Nanobody swaps against a sugar transporter subunit

The binder covers a mostly helical surface on subunit IIB of a PTS sugar transporter from Collinsella aerofaciens. The patch spans two helices and their adjoining loops, mixing small alanines with charged side chains. The binder is a nanobody of 116 residues.

Target sequence: MAKKKVLFVCATGVATSTVVEEKVIEYCKERGIDADFDQRNVASIAQIGEDFDLIVSTCQVTSQVSTPIVNGLPILTGFGDAAVYAKIAEILTA

Starting nanobody: EVQLQASGGGLVQAGGSLRLSCAASRSISDMLEMGWYRQAPGKQRELVASILRSGAIQYPDSVKGRFAISRDNAENTVYLQMNSLKPEDTAVYYCNTYDPFDNEFWGQGTQVTVSS

Predicted complex (target, then binder):
Amino acid sequence: MAKKKVLFVCATGVATSTVVEEKVIEYCKERGIDADFDQRNVASIAQIGEDFDLIVSTCQVTSQVSTPIVNGLPILTGFGDAAVYAKIAEILTA
Amino acid sequence: EVQLQASGGGLVQAGGSLRLSCAASRSISDMLEMGWYRQAPGKQRELVASILRSGAIQYPDSVKGRFAISRDNAENTVYLQMNSLKPEDTAVYYCNTYDPFDNEFWGQGTQVTVSS
């Protein structure tokens, strides 16, 4: 029953994390993966990161949280993105 | 480089079953993902099943409960069991894989035709 929750973060620019979020949403839709998605500034991770099942970041994350963190830049660039998508799918369907 | 050979297509009546095979030219145990796609005339290619290296499996809603993907690492082969087939499942079916280095490889298609 419980949907997995994904947090998209970046340092300043909304555009890069928004593009990554859109692509991940489409990937999940194609595969029937049901999840909730949210977007915040990277500074929010210290306060709310533990409430999520996965964090996808386009910037360096220095906060210490137990939530898995995945580098979203390969999704933005399209280079090396299959490995990132596979990791996301594994986490969201575990 | 991975070569994939898809086979097992054919003509089947609605409600029937068919099993597709995708034989790989090398070990598949380390592939990031293996998948089956289909393309009907005039339509875009769509995913119908995927299996990750971990064994996790995903299906789109259109085939969930009717199709089953499986793999046999000893035979370097991925299968697609298609049950309760409908005329709308008629398409050319393709298998693909992503290797550990993010390279994508496709097999040749196999035609599946479901008659009423």

All structures and binding outcomes here are computer predictions, and none is measured. Residues are numbered sequentially along each chain, without an antibody numbering scheme. Every swap is in the binder, and each mutant is built on and compared with the reference, the best design so far.

What happens with tryptophan in place of Glu33 and valine in place of Leu52? In CDR1, Glu33 forms a salt bridge with target Arg31, while in CDR2, Leu52 rests on target Ala86, Ala89 and Glu90. Computed binding goes down sharply, and no reliable pose emerges. Losing a charge pair and shortening a packing side chain could both hurt, but their shares cannot be separated.

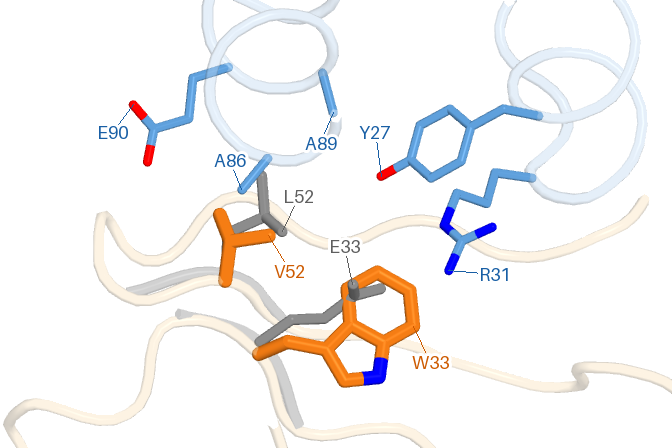
Trp33 and Val52 overlaid on the earlier pose near target Arg31, Ala86, Ala89 and Glu90, with old side chains gray, new ones orange and target residues blue. These views use one predicted model apiece and draw its polar contacts as dashes; the text counts only contacts that most of the models share.

How does the binder fare with isoleucine in place of Leu32 and tyrosine in place of Ser50? Leu32 in CDR1 lies against target Ala83, and Ser50 in CDR2 only grazes target Arg31. This mutant is expected to be a much weaker binder, and its placement is uncertain. Either the altered branching at 32 or the bulky ring at 50 might spoil the fit.

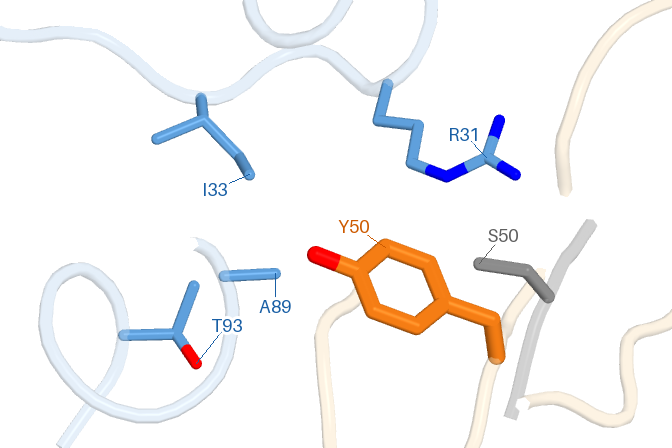
Tyrosine in place of Ser50, with target Arg31, Ile33, Ala89 and Thr93.

What does leucine in place of Gln58 do? This CDR2 glutamine sits against target Arg31, Ile33 and Thr93. The swap is predicted to stabilize the complex, and the mutant becomes the reference. Leu58 keeps the first two contacts, binder Glu33 gains a hydrogen bond to target Tyr27, and Leu52 leaves target Ala86. A nonpolar side chain probably suits the isoleucine and the arginine's hydrocarbon stem better than an amide does.

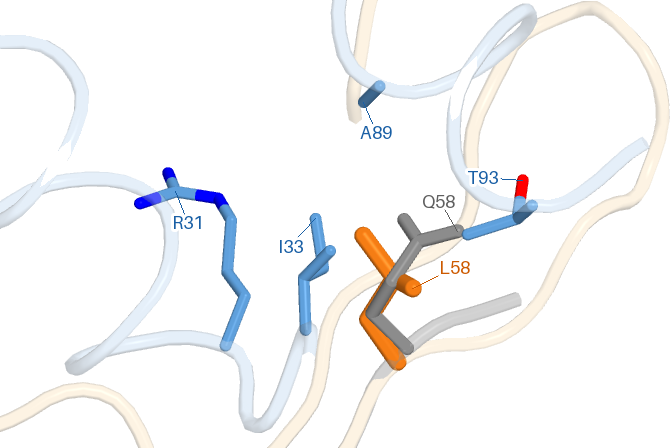
Leucine in place of Gln58, with target Arg31, Ile33 and Thr93.

What about isoleucine in place of Leu52, which now touches target Ala89 and Glu90? The result is a large predicted loss, with no dependable pose. The two residues are isomers, so shape is the likely issue: isoleucine branches closer to the backbone and may sit poorly against the helix.

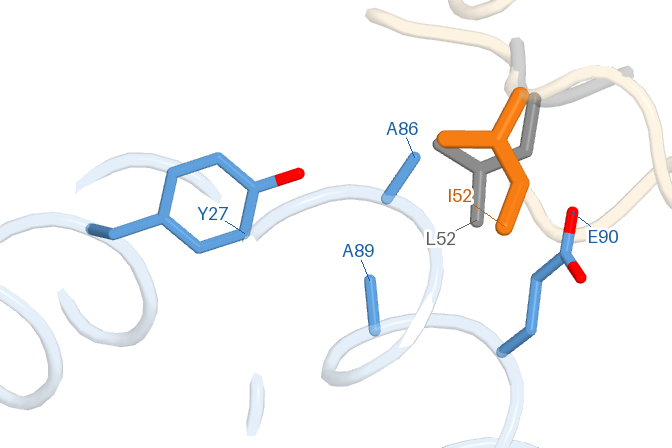
Isoleucine in place of Leu52, overlaid on the earlier pose near target Ala89 and Glu90.

What follows from alanine in place of Leu32? In the reference, the leucine covers target Ala82 and Ala83. The swap is predicted to be very damaging. Ala32 only skims those residues and Ala86. Binder Asp102 loses its hydrogen bond to the target Ala83 backbone, and new bonds to target Gly80 and Glu90 do not compensate. Target alanines protrude so little that the binder probably has to supply the reach.

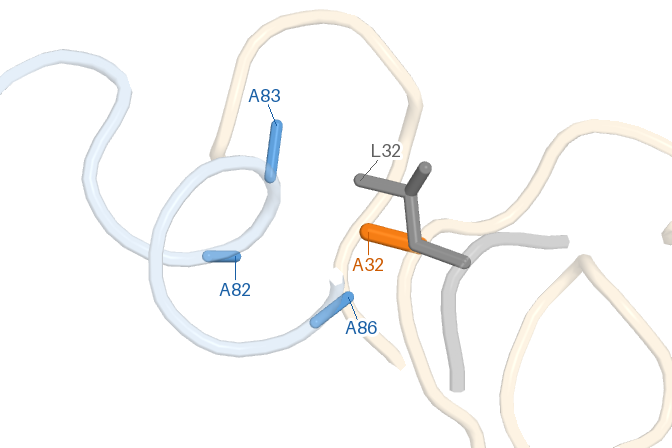
Alanine in place of Leu32, with target Ala82, Ala83 and Ala86.

What is the effect of asparagine in place of Leu32 together with histidine in place of Leu52? The first leucine meets target Ala82 and Ala83, the second Ala89 and Glu90. Computed binding falls steeply, and the binder finds no convincing position. Polar groups plausibly make poor partners for alanine methyls, though neither swap is tested alone.

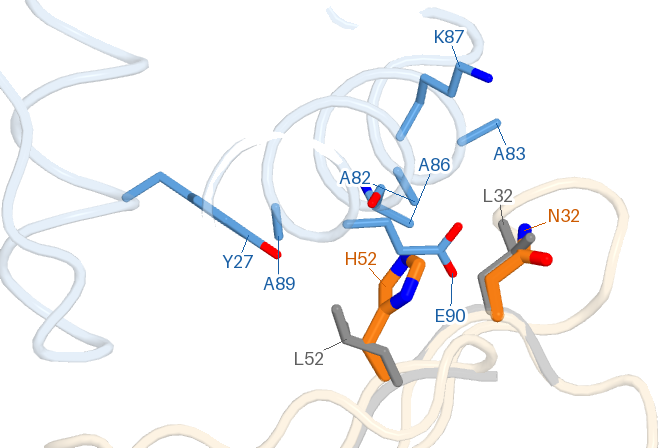
Asn32 and His52 overlaid on the earlier pose near target Ala82, Ala83, Ala89 and Glu90.

How does lysine in place of Asp102 turn out? This CDR3 aspartate touches target Gly80 and Ala82 and hydrogen-bonds to the backbone of Asp81, Ala82 and Ala83, but lies near the like charge of Asp81. The mutant is expected to be a weaker binder. Lys102 leans on Gly80 and Ala83 with neither those bonds nor a salt bridge, and binder Leu32 loses Ala82, although CDR2 gains bonds to target Glu90. Backbone amides at the start of a helix favor a short hydrogen-bond acceptor, which lysine cannot provide.

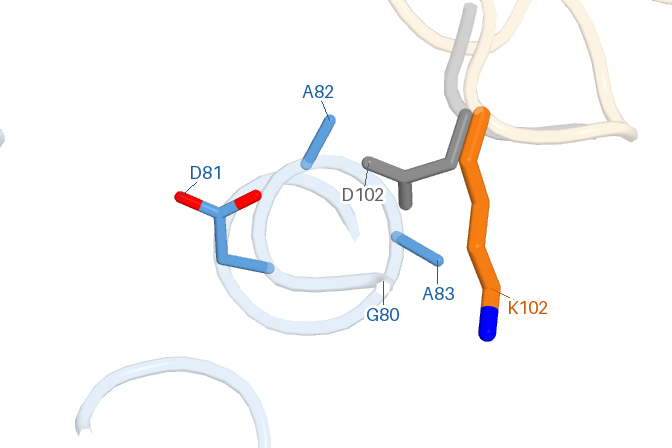
Lysine in place of Asp102, with target Gly80, Asp81, Ala82 and Ala83.

What comes of arginine in place of Glu33, the partner of target Tyr27 and Arg31? The swap is predicted to destabilize the complex severely, leaving no trustworthy pose. It presumably turns an attraction to Arg31 into a repulsion.

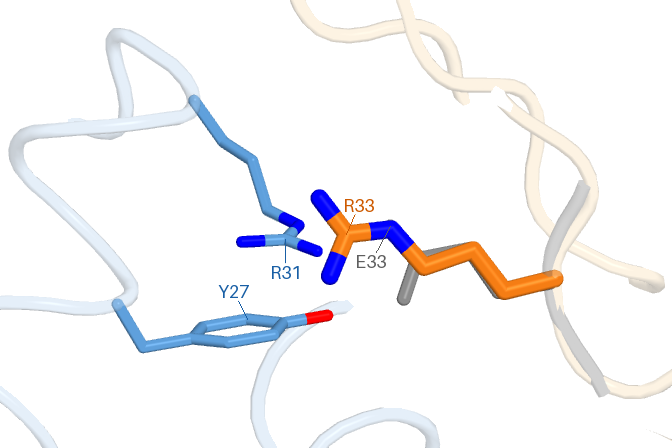
Arginine in place of Glu33, overlaid on the earlier pose near target Tyr27 and Arg31.

How do methionine in place of Leu52 and phenylalanine in place of Tyr98 perform? Leu52 contacts target Ala89 and Glu90, and Tyr98 in CDR3 contacts target Ala82. Computed binding goes down. Met52 trades Glu90 for Ala86, while Phe98 still meets Ala82. The shifted packing or the missing hydroxyl could be responsible.

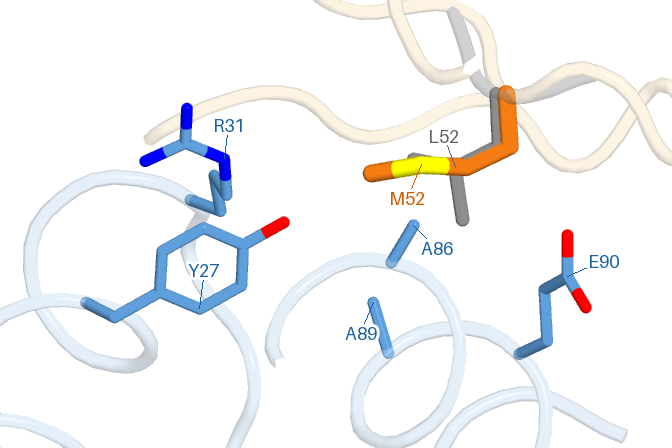
Methionine in place of Leu52, with target Ala86, Ala89 and Glu90.

What happens with threonine in place of Met34 and alanine in place of Arg53? Met34 in CDR1 has no lasting target contact, and Arg53 in CDR2 just brushes target Glu90. The pair brings a predicted gain and is carried into the reference. Thr34 also stays off the target, but Glu90 now hydrogen-bonds to the backbones of binder Ala53 and Ser54 and to the serine side chain. Binder Leu32 also reaches target Ala86. The loops may be settling more snugly, though neither swap can take sole credit.

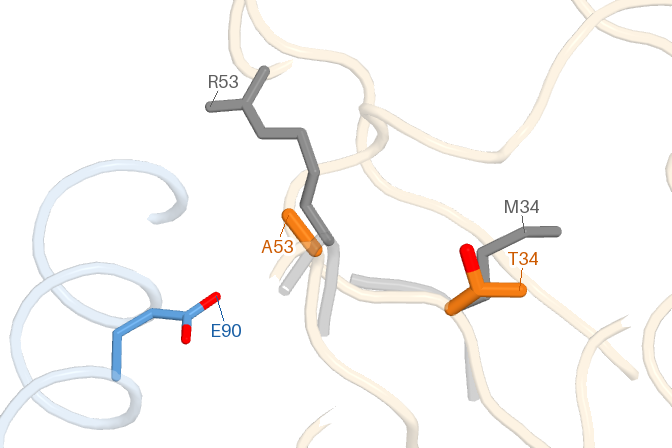
Threonine in place of Met34 and alanine in place of Arg53, with target Glu90.

What does asparagine in place of Glu33 do? The glutamate still bonds to target Tyr27 and Arg31. This swap is predicted to be highly damaging, and no credible pose is found. Asparagine is polar but shorter and uncharged, which suggests that this site needs glutamate's charge, its reach or both.

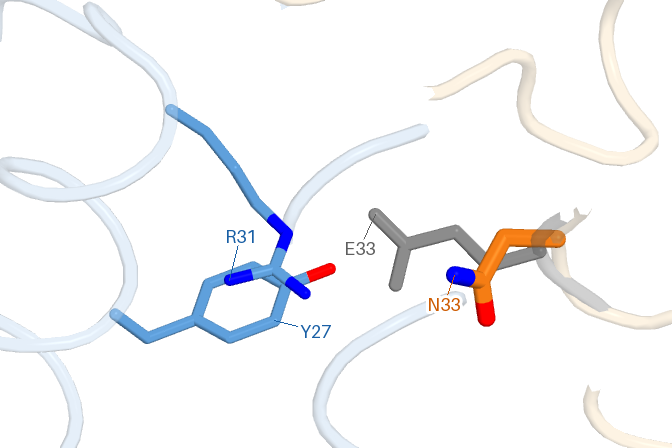
Asparagine in place of Glu33, overlaid on the earlier pose near target Tyr27 and Arg31.

What about threonine in place of Ser54, whose backbone and side chain both bond to target Glu90? There is a predicted loss. Thr54 merely presses against Glu90, the backbone bond from binder Ala53 disappears, and Leu32 loses target Ala86. The extra methyl probably crowds the loop where it receives the carboxylate.

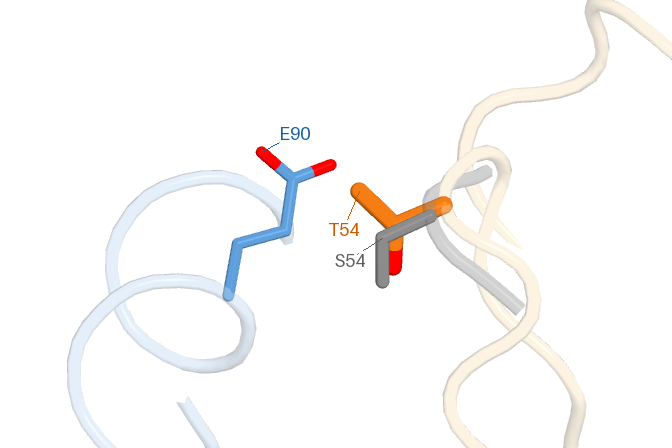
Threonine in place of Ser54, with target Glu90.

How does isoleucine in place of Leu52 fare in the current reference, where the leucine still meets target Ala89 and Glu90? The mutant is expected to be a weaker binder, though by a smaller margin than before. Ile52 keeps both contacts, but binder Leu32 loses target Ala86, Glu33 loses Tyr27, and Ala53 loses Glu90. The different branching seems to nudge the surrounding interface out of place.

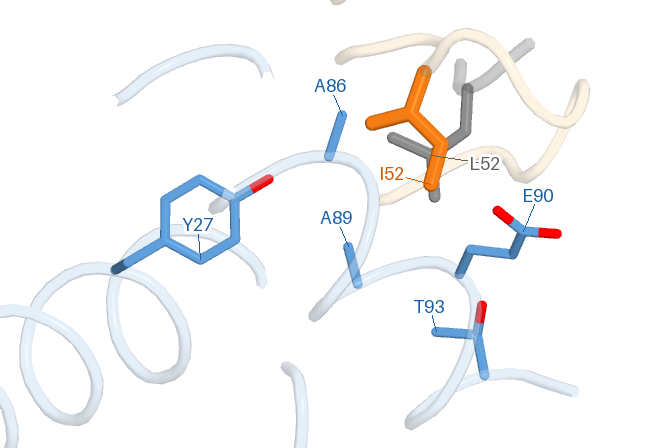
Isoleucine in place of Leu52, with target Tyr27, Ala86, Ala89 and Glu90.

What follows from phenylalanine in place of Leu52, on the same target Ala89 and Glu90? Computed binding drops a long way. The ring adds target Ala86, but binder Leu32 loses that residue, and the backbones of Ala53 and Ser54 both release Glu90. The larger side chain may prop the loop away from the helix.

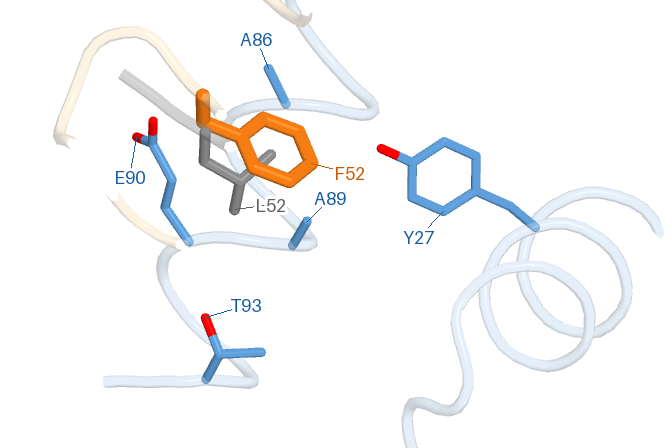
Phenylalanine in place of Leu52, with target Ala86, Ala89 and Glu90.

What is the effect of tyrosine in place of Ser54, with its two bonds to target Glu90? The swap is predicted to destabilize the complex greatly. Tyr54 lies on Glu90 without either bond, and binder Leu32, Glu33 and Leu52 lose target Ala86, Tyr27 and Glu90, respectively. As with threonine, a hydroxyl is apparently not enough when it comes on a bigger side chain.

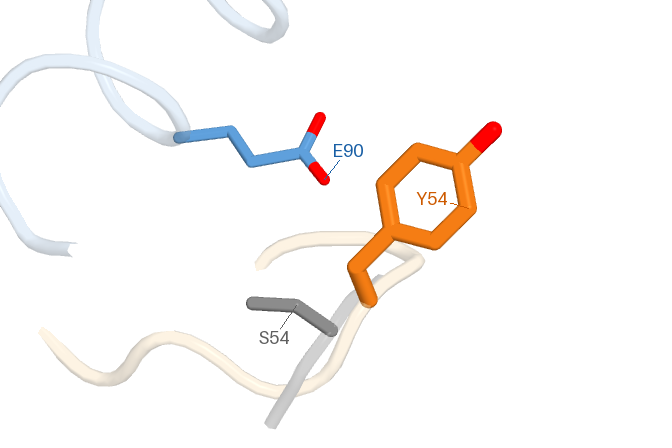
Tyrosine in place of Ser54, with target Glu90.

What comes of threonine in place of Ile57 and serine in place of Asp102? Ile57 in CDR2 makes no persistent target contact, while Asp102 bonds to the target backbone from Asp81 to Ala83, close to the charge of Asp81. The combination is predicted to be advantageous and becomes the reference. Ser102 bonds to the backbone of target Gly80 and Ala83 and nestles against Gly80 and Ala82. Serine plausibly keeps backbone bonding while removing repulsion, although Thr57, still off the target, may contribute indirectly.

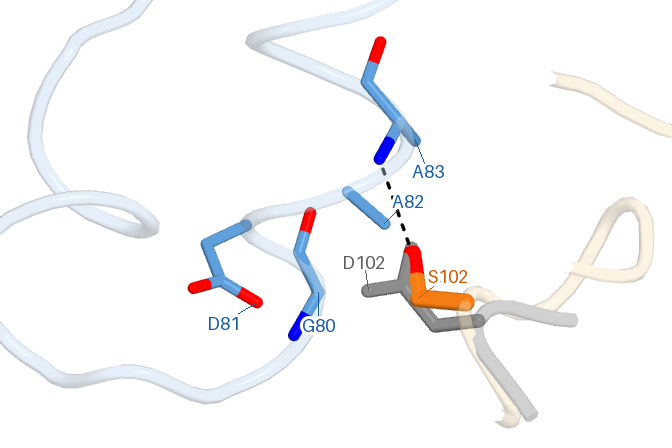
Serine in place of Asp102, with target Gly80, Asp81, Ala82 and Ala83.

How do isoleucine in place of Leu58 and phenylalanine in place of Tyr98 turn out? Leu58 rests on target Arg31 and Ile33, and Tyr98 on target Ala82. The predicted loss is large. Those contacts persist and Ile58 adds target Thr93, but the bond between the backbones of binder Tyr59 and target Arg31 is gone. Isoleucine may displace its neighbor, yet Phe98 appears in both this and an earlier losing pair and cannot be cleared.

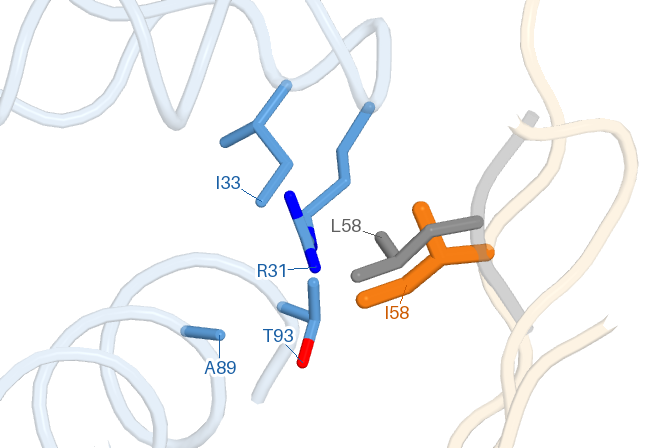
Isoleucine in place of Leu58, with target Arg31, Ile33 and Thr93.

What happens with asparagine in place of Leu52 and glycine in place of Tyr98? The leucine covers target Ala89 and Glu90, and the tyrosine Ala82. This mutant is expected to be a far weaker binder, with no well-defined pose. Stripping nonpolar surface from two sites at once is the likely cause.

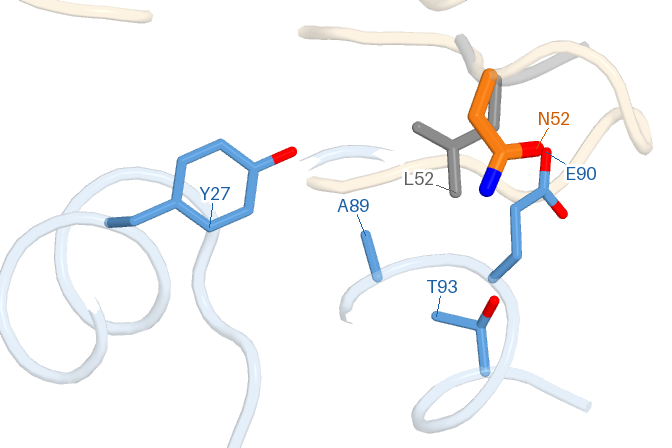
Asparagine in place of Leu52, overlaid on the earlier pose near target Ala89 and Glu90.

What do arginine in place of Ala53 and leucine in place of Tyr59 do? These CDR2 residues bond through their backbones to target Glu90 and Arg31, respectively. The pair is predicted to be tolerated, with binding about the same, and the reference stays. Both bonds survive, probably because neither needs a particular side chain. The return of arginine also cautions against crediting the earlier gain to Ala53 alone.

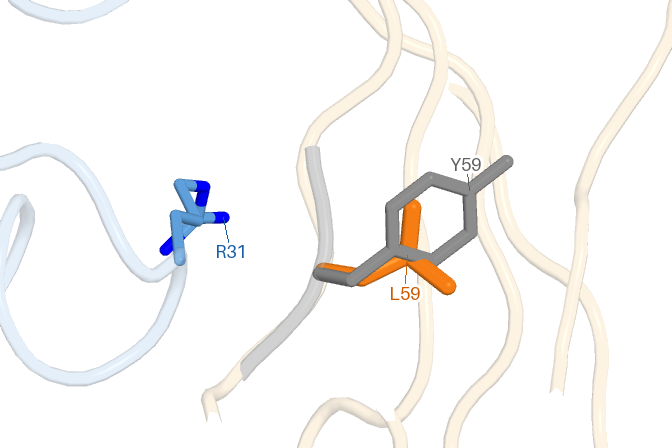
Leucine in place of Tyr59, with target Arg31.

The best design overall carries Thr34, Ala53, Thr57, Leu58 and Ser102. It is expected to be a much stronger binder than the start, and its interface is modelled with confidence.

Final nanobody: EVQLQASGGGLVQAGGSLRLSCAASRSISDMLETGWYRQAPGKQRELVASILASGATLYPDSVKGRFAISRDNAENTVYLQMNSLKPEDTAVYYCNTYDPFSNEFWGQGTQVTVSS

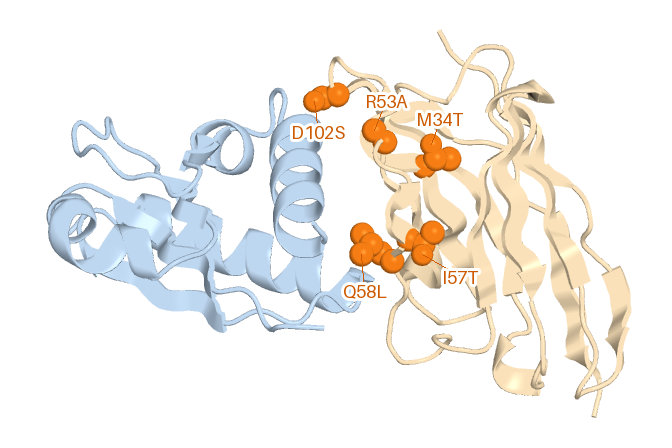
The whole final complex, with the target pale blue, the binder pale orange and side chains that differ from the start as orange spheres.

Against this target, the predictions favor leucine at three binder positions: 32 over target Ala82, Ala83 and Ala86, 52 over Ala89 and Glu90, and 58 beside Arg31 and Ile33. Framework Leu47 also rests on Arg31 but is never varied, and Tyr98 on Ala82 is changed only in pairs. For polar contacts, they favor glutamate at 33 for target Tyr27 and Arg31, serine at 54 for Glu90, and probably a small, neutral hydrogen-bonding side chain at 102 for the backbone near Gly80. Positions 53 and 59 contribute through their backbones and appear more permissive. The predictions argue against reshaping the three leucines, removing the negative charge at 33, adding bulk at 54 or placing lysine at 102.